# Antibody mutations at the strand surface of a translation elongation factor-like protein

## The starting interface

The target is a bacterial translation elongation factor-like protein, possibly a single domain of it, and the binder is an antibody Fv. All structures and effects described here are computed predictions, not measurements.

Target: MEIKVGTISHTYEKIGVAVVELIESLRVGDLIHISGHRSDLTQRVDSMQLEHQHVQAADRGQSVGLKVSGEVREHDIVYKIIEED

Starting design: VH: DVQLQESGPSLVKPSQTLSLTCSVTGDSSNFPIWSWIRKFPGNRLEYMGYVADDGNTRYNPSLKSRISITRDTSKNQYYLDLNSVTTEDTATYYCANYSLYYWGQGTLVTVSA VL: DIVLTQSPATLSVTPGNSVSLSCRASQSVRDNVHWYQQKSHESPRLLIKYADIRLSGIPSRFSGSGSGTDFTLSINSVETEDFGMYFCQQNLYSPSTFGGGTKLEIK

The predicted pose of the binder on its target:
């Protein structure tokens, strides 16, 4: 099962970080799929930052800095893969 | 880019276990999920399930009592076991990544007495 | 399970004409529908993801549309290389399911 959790608003390519505007909660360890016209990245959430501080979770309405392991672009959609039924 | 290849027997007798291997080569560092899909005669596709990088699995409920998907991280290999097969399990079996963008070539398994 | 009904089952077309392939879901799957082409003796090829996002390397004559329960794959000016099977897939709800396919064949 897959749900949309947010959209990438900005990328920092040099440090491998994407800013995600959340509409659903996200936690370190979640499986995510980041998809766009030129992006198709599946990864676990390794680390996140709110206001330059590492966090274990972020909620809807927050802008979280997400560590990404591959190429992503502004306007890419972030989906959470739900491992339970 | 990655390349996937299925391997295993092409003929299995009813009541036996169908066992297949997916071998992954290339840069697999961004692929935490590997899936199995089968295509029956008559062009019907069925998503069978997946295994994640932490060993967690998700199976199609129609197969839940018979299916096992496992991994060997050191070999970059992923395994499908389907127990107690019948002729209805005759299909072409594919492995693929999560988004079903990369596919193996498929392997036909016939279940026949 | 979410049932995806593809229509027509077979579509005969003269190259150069345009076609539309339908995929209808038994309940809303939002935009979580993906389209695949499978030619004889080949593995499926992902064409369109999330209803309307065409993959890099897929010809611009392919396009997707729809949301909720009704989805369409359109092929403008069909070429001879386009003949084969087309499948839709949903991955919003577990288990992921496929449509029964549409065979695109030369008229």
């Amino acid at each position: 099962m897959e749900i949309k959790v947010g959209t990438i608003s900005h990328t920092y390519e040099k440090i491998g970080v994407a800013v995600v505007e959340l509409i659903e909660s996200l936690r370190v360890g979640d499986l995510i799929h980041i998809s766009g016209h030129r992006s198709d990245l599946t990864q676990r959430v390794d680390s996140m930052q709110l206001e330059h501080q590492h966090v274990q979770a972020a909620d809807r309405g927050q802008s979280v800095g997400l560590k990404v392991s591959g190429e992503v672009r502004e306007h890419d959609i972030v989906y959470k893969i739900i491992e339970e039924d | 880019d990655v390349q996937l290849q299925e391997s295993g027997p092409s003929l299995v007798k009813p009541s036996q276990t169908l066992s297949l291997t997916c071998s992954v080569t290339g840069d697999s560092s961004n692929f935490p999920i590997w899936s199995w899909i089968r295509k029956f005669p008559g062009n019907r596709l069925e998503y069978m399930g997946y295994v994640a990088d932490d060993g967690n699995t998700r199976y199609n409920p129609s197969l839940k009592s018979r299916i096992s998907i496992t991994r060997d991280t050191s070999k970059n290999q992923y395994y499908l076991d389907l127990n107690s097969v019948t002729t209805e399990d005759t299909a072409t079996y594919y492995c693929a990544n999560y988004s079903l963008y990369y596919w193996g070539q498929g392997t036909l398994v016939t279940v026949s007495a | 399970d979410i049932v995806l009904t593809q229509s027509p089952a077979t579509l005969s077309v003269t190259p150069g004409n345009s076609v539309s392939l339908s995929c209808r879901a038994s309940q809303s799957v939002r935009d979580n529908v993906h389209w695949y082409q499978q030619k004889s003796h080949e593995s499926p090829r992902l064409l369109i993801k999330y209803a309307d996002i065409r993959l890099s390397g897929i010809p611009s004559r392919f396009s997707g549309s729809g949301s909720g329960t009704d989805f369409t794959l359109s092929i403008n000016s069909v070429e001879t290389e386009d003949f084969g099977m087309y499948f839709c897939q949903q991955n919003l709800y577990s288990p992921s399911t496929f449509g029964g396919g549409t065979k695109l064949e030369i008229k």

Each chain is numbered sequentially. The prefixes H: and L: mark the binder's heavy and light chains; unprefixed residues belong to the target.

The Fv sits mainly on the target's strands. CDR-H1 covers L31 and L41 through Q43, CDR-H2 meets R44, E83 and E84, and CDR-H3 reaches E2, H33 and D40. The light chain spans E2, H33 through S39, and Y79. Each mutant is built on and compared with the template, the best design so far.

## Heavy-chain contacts near I81 and R44

H:I33→W replaces an isoleucine resting against L31 and I81. If this mutation is made, binding is likely to be much poorer. The mutant cannot be placed reliably, perhaps because the indole is too bulky for this hydrophobic patch.

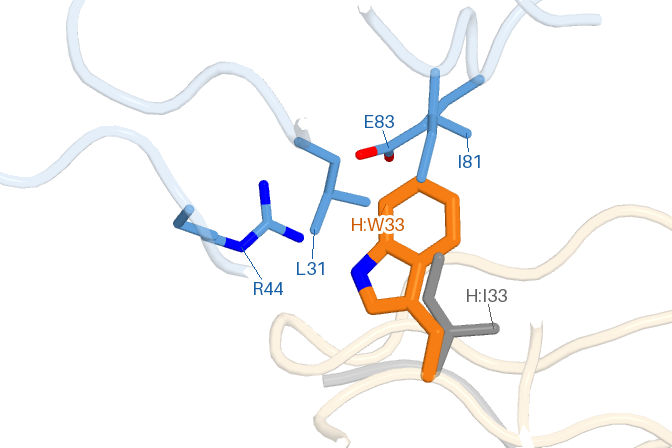
H:I33→W laid onto the template's pose near L31, R44, I81 and E83, with the old side chain gray, the new one orange and target residues blue. Here and below, any dashes link polar atoms that lie close in one sampled model; a bond that most other predictions lack is treated as absent in the text.

H:D53→F/H:R58→K/L:N91→T alters a salt bridge to R44, an arginine touching E83 and hydrogen-bonding to the E84 backbone, and an asparagine grazing M1 and E2. Predicted binding, given these mutations, drops sharply. No dependable pose emerges, and the three effects cannot be separated.

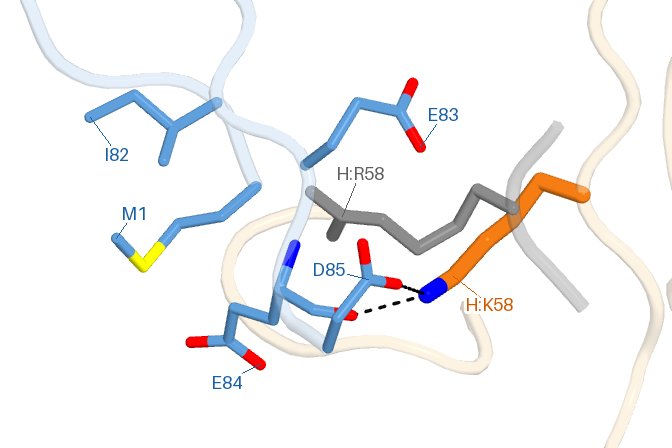
H:R58→K near M1, I82, E83, E84 and D85.

## The light chain around E2

L:Y50→E removes a tyrosine that hydrogen-bonds to E2 and H33 and lies against both, along with S35 and Y79. Were the binder to take it on, the expected result would be a large loss of binding. The pose becomes uncertain, plausibly because the ring is gone and a carboxylate faces acidic E2.

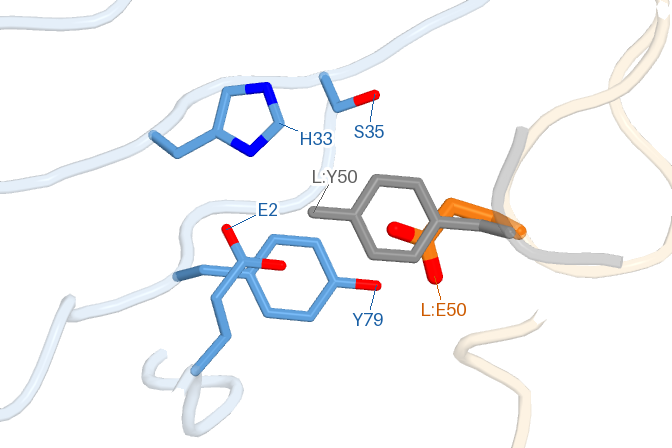
L:Y50→E near E2, H33, S35 and Y79.

L:Y50→P replaces the same tyrosine and its contacts with an uncharged residue. The model suggests that this leaves affinity far lower than before. Again the pose is unresolved. Proline may distort the loop, but the simplest reading of both mutants is that the tyrosine's contacts matter.

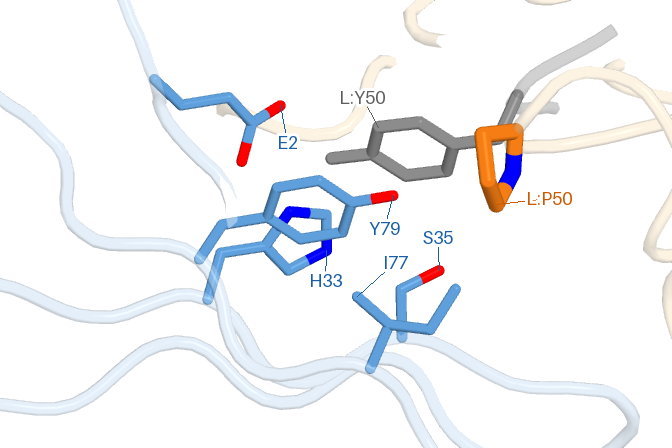
L:Y50→P near E2, H33, S35, I77 and Y79.

L:L92→N changes a leucine whose backbone hydrogen-bonds to that of E2. When it is introduced, predicted binding improves, and the mutant becomes the template. The asparagine only brushes M1 and E2, and L:I53 loses contact with H37. A polar residue may suit this edge, though the contacts do not explain the gain.

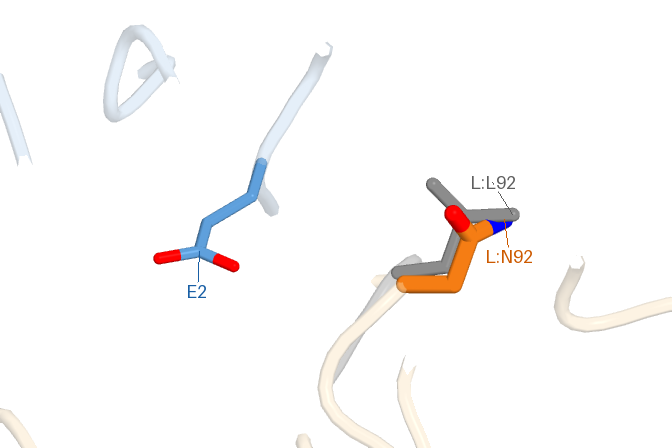
L:L92→N beside E2.

## CDR-H1, CDR-H2 and L:Y50

H:N30→G removes a side chain that touches L41 and hydrogen-bonds to S69. With this mutation, binding is likely to be poorer, and the template stands. Glycine merely grazes T42, and a new salt bridge from H:R58 to D85 apparently fails to compensate for the lost contacts.

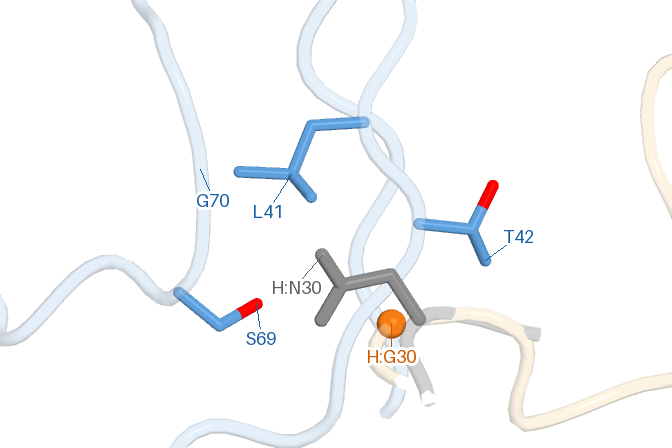
H:N30→G near L41, T42, S69 and G70.

H:A52→Q enlarges an alanine in marginal contact with L31 and R44. Modelled binding falls steeply. Glutamine hydrogen-bonds to E83, but the pose shifts: H:D53 and H:D54 no longer rest against R44, nor H:Y98 against T42. The longer side chain probably lacks room.

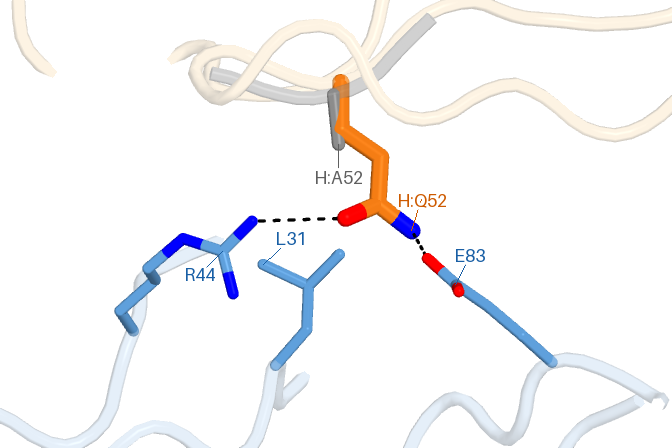
H:A52→Q near L31, R44 and E83.

H:N30→G/H:P32→I/H:N56→R again removes the L41 and S69 contacts, and replaces a proline against L31, T42 and Q43 and an asparagine now just reaching E83. The predicted result is an improvement in binding, and all three mutations enter the template.

H:I32 lies against T42 and Q43, and its backbone hydrogen-bonds to T42. H:R56 bonds to the G29 backbone and rests on L31, despite the like charge of nearby R44. H:F31 gains contact with D40, H:I33 with T42 and H:Y50 with I81, while H:D53 loses its R44 salt bridge and H:R58 its E84 hydrogen bond. Removing proline may let CDR-H1 settle against the strand, but no single mutation can be credited. Glycine's effect may depend on its neighbours, or its cost may simply be outweighed.

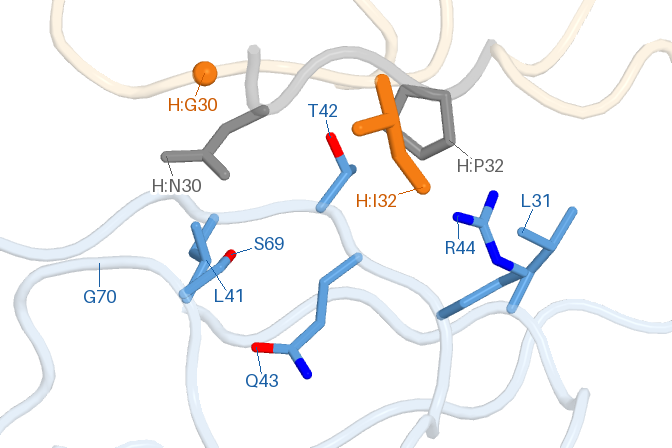
H:P32→I/H:N30→G near L31, L41, T42, Q43, R44 and S69.

H:Y50→W/H:R58→P/L:Y50→F changes residues touching I81 and E83, plus the tyrosine bonded to E2 and H33. The model puts affinity far below the template's. Tryptophan reaches L31 and I81, proline still touches E83, and phenylalanine stays against H33 and Y79 without the hydrogen bonds. L:N91 replaces L:N32 in bonding to E2, and H:A52 loses contact with L31. The missing hydroxyl is one plausible cause, but it is not isolated.

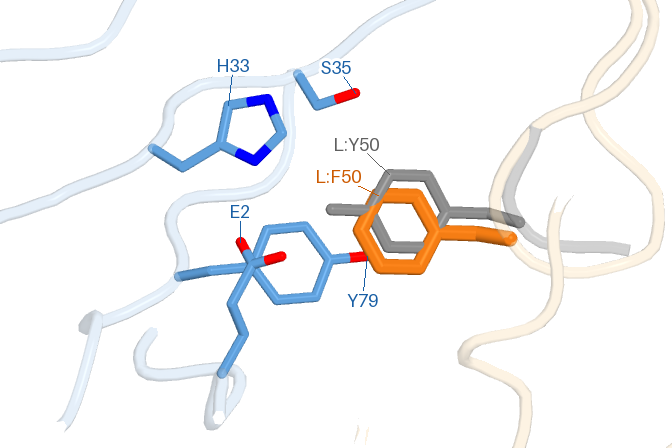
L:Y50→F near E2, H33, S35 and Y79.

## Contacts with the charged residues E2 and R44

L:N91→L replaces an asparagine that only skims E2. When it is introduced, predicted binding is greatly weakened. Leucine grazes M1 and E2, so the contacts reveal little; the asparagine may help shape CDR-L3 or keep the surroundings of E2 polar.

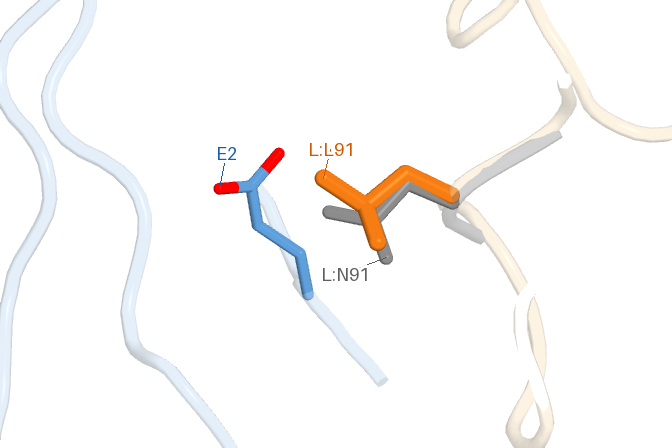
L:N91→L beside E2.

H:Y98→R exchanges a tyrosine that hydrogen-bonds to E2 and lies against H33, T42 and I81. If this mutation is made, binding is likely to be much poorer. No reliable pose is found. Although arginine complements E2 in charge, it presumably cannot fill the ring's place.

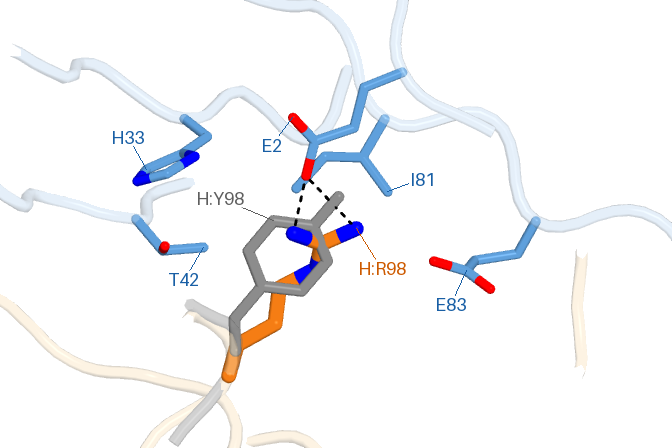
H:Y98→R near E2, H33, T42, I81 and E83.

H:D54→I removes an aspartate salt-bridged to R44. Computed binding drops sharply. The complex cannot be modelled with confidence, possibly because R44 is left near H:R56 without its countercharge.

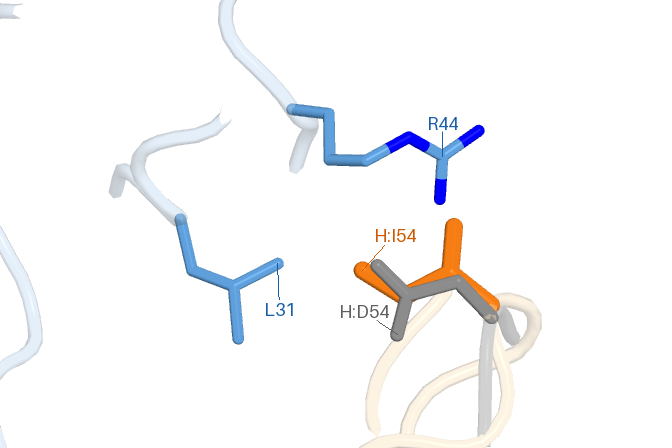
H:D54→I laid onto the template's pose near L31 and R44.

## The light-chain surface and CDR-H3

L:R30→S shortens an arginine with no consistent target contact. Were the binder to adopt it, the expected result would be better binding, so it joins the template. Serine makes no lasting contact either, while H:G30, on the other chain, gains a backbone-to-backbone hydrogen bond with T42. Any benefit appears indirect, and its mechanism is unclear.

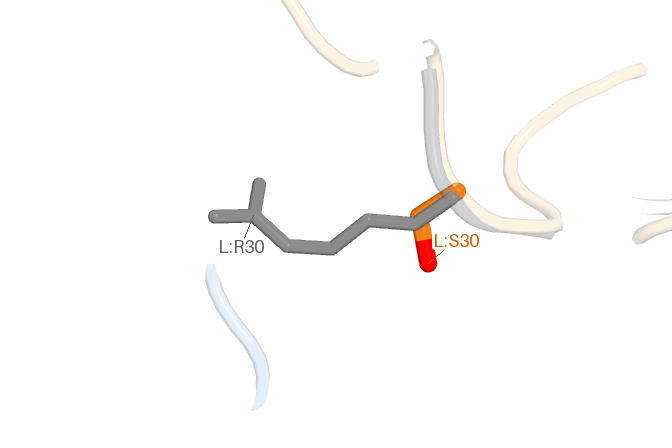
L:R30→S, with no target residue close enough to be drawn.

H:S99→N/L:K49→H/L:Y50→F alters hydrogen-bonding partners of D40, of S35 and the G36 and S39 backbones, and of E2 and H33, respectively. The model suggests that this leaves affinity far lower than before. The pose is undetermined. Disrupting the polar network is a likely cause, though the mutations' shares are unknown.

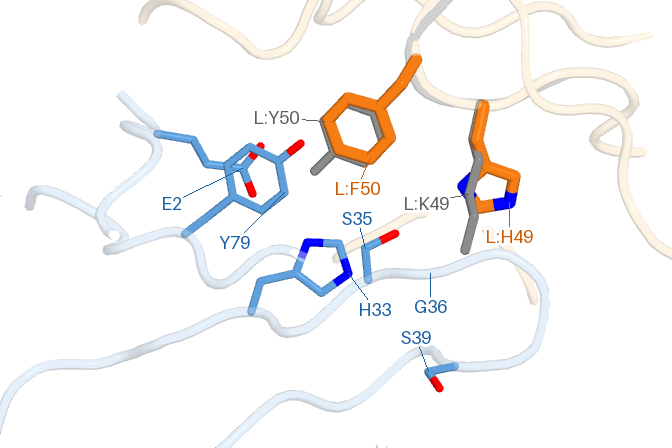
L:Y50→F/L:K49→H laid onto the template's pose near E2, H33, S35, G36, S39 and Y79.

L:N91→V/L:N92→Y/L:Y93→D replaces two asparagines at the fringe of E2, the second also brushing M1, and a tyrosine resting on M1. With these mutations, predicted binding is greatly weakened. Valine and aspartate make no persistent contact, and the new tyrosine only grazes M1. L:N32 loses its E2 hydrogen bond and H:Y50 its I81 contact. CDR-L3 seems to lose its hold, although no one mutation can be blamed.

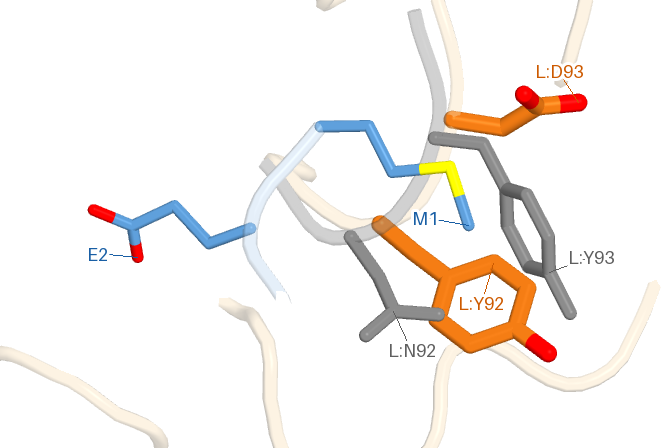
L:N92→Y/L:Y93→D near M1 and E2.

## The resulting interface

The best design carries H:N30→G/H:P32→I/H:N56→R/L:R30→S/L:L92→N. It has a confidently modelled interface and is predicted to bind far better than the starting design.

Final design: VH: DVQLQESGPSLVKPSQTLSLTCSVTGDSSGFIIWSWIRKFPGNRLEYMGYVADDGRTRYNPSLKSRISITRDTSKNQYYLDLNSVTTEDTATYYCANYSLYYWGQGTLVTVSA VL: DIVLTQSPATLSVTPGNSVSLSCRASQSVSDNVHWYQQKSHESPRLLIKYADIRLSGIPSRFSGSGSGTDFTLSINSVETEDFGMYFCQQNNYSPSTFGGGTKLEIK

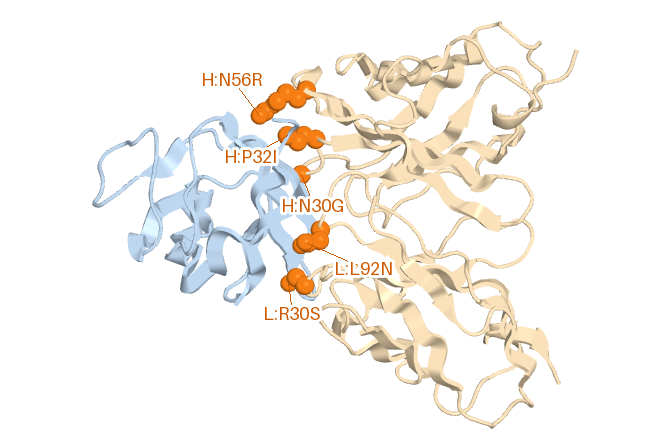
The whole final complex, with the target pale blue, the binder pale orange and side chains that differ from the start as orange spheres.

## What the target wants from a binder

The predictions favor tyrosines at H:98 and L:50, whose rings lie against H33 and its neighbours while they hydrogen-bond to E2. Polar partners surround them: L:N32 for E2, L:K49 for S35, G36 and S39, and H:N97 and H:S99 for D40, although none of these is tested alone.

Near L31, the predictions favor isoleucine at H:33 and a small residue at H:52. The combination of H:G30, H:I32 and H:R56 supplies backbone hydrogen bonding to T42 and G29. Aspartate is preferred over isoleucine at H:54, even though its R44 salt bridge is not evident in the final model. At the light-chain edge, the modest polar side chains of L:S30, L:N91 and L:N92 fare best.

The changes to avoid are added bulk at H:33 or H:52, trading either central tyrosine for a charged residue, proline at L:50, leucine at L:91, and glycine at H:30 without its accompanying mutations.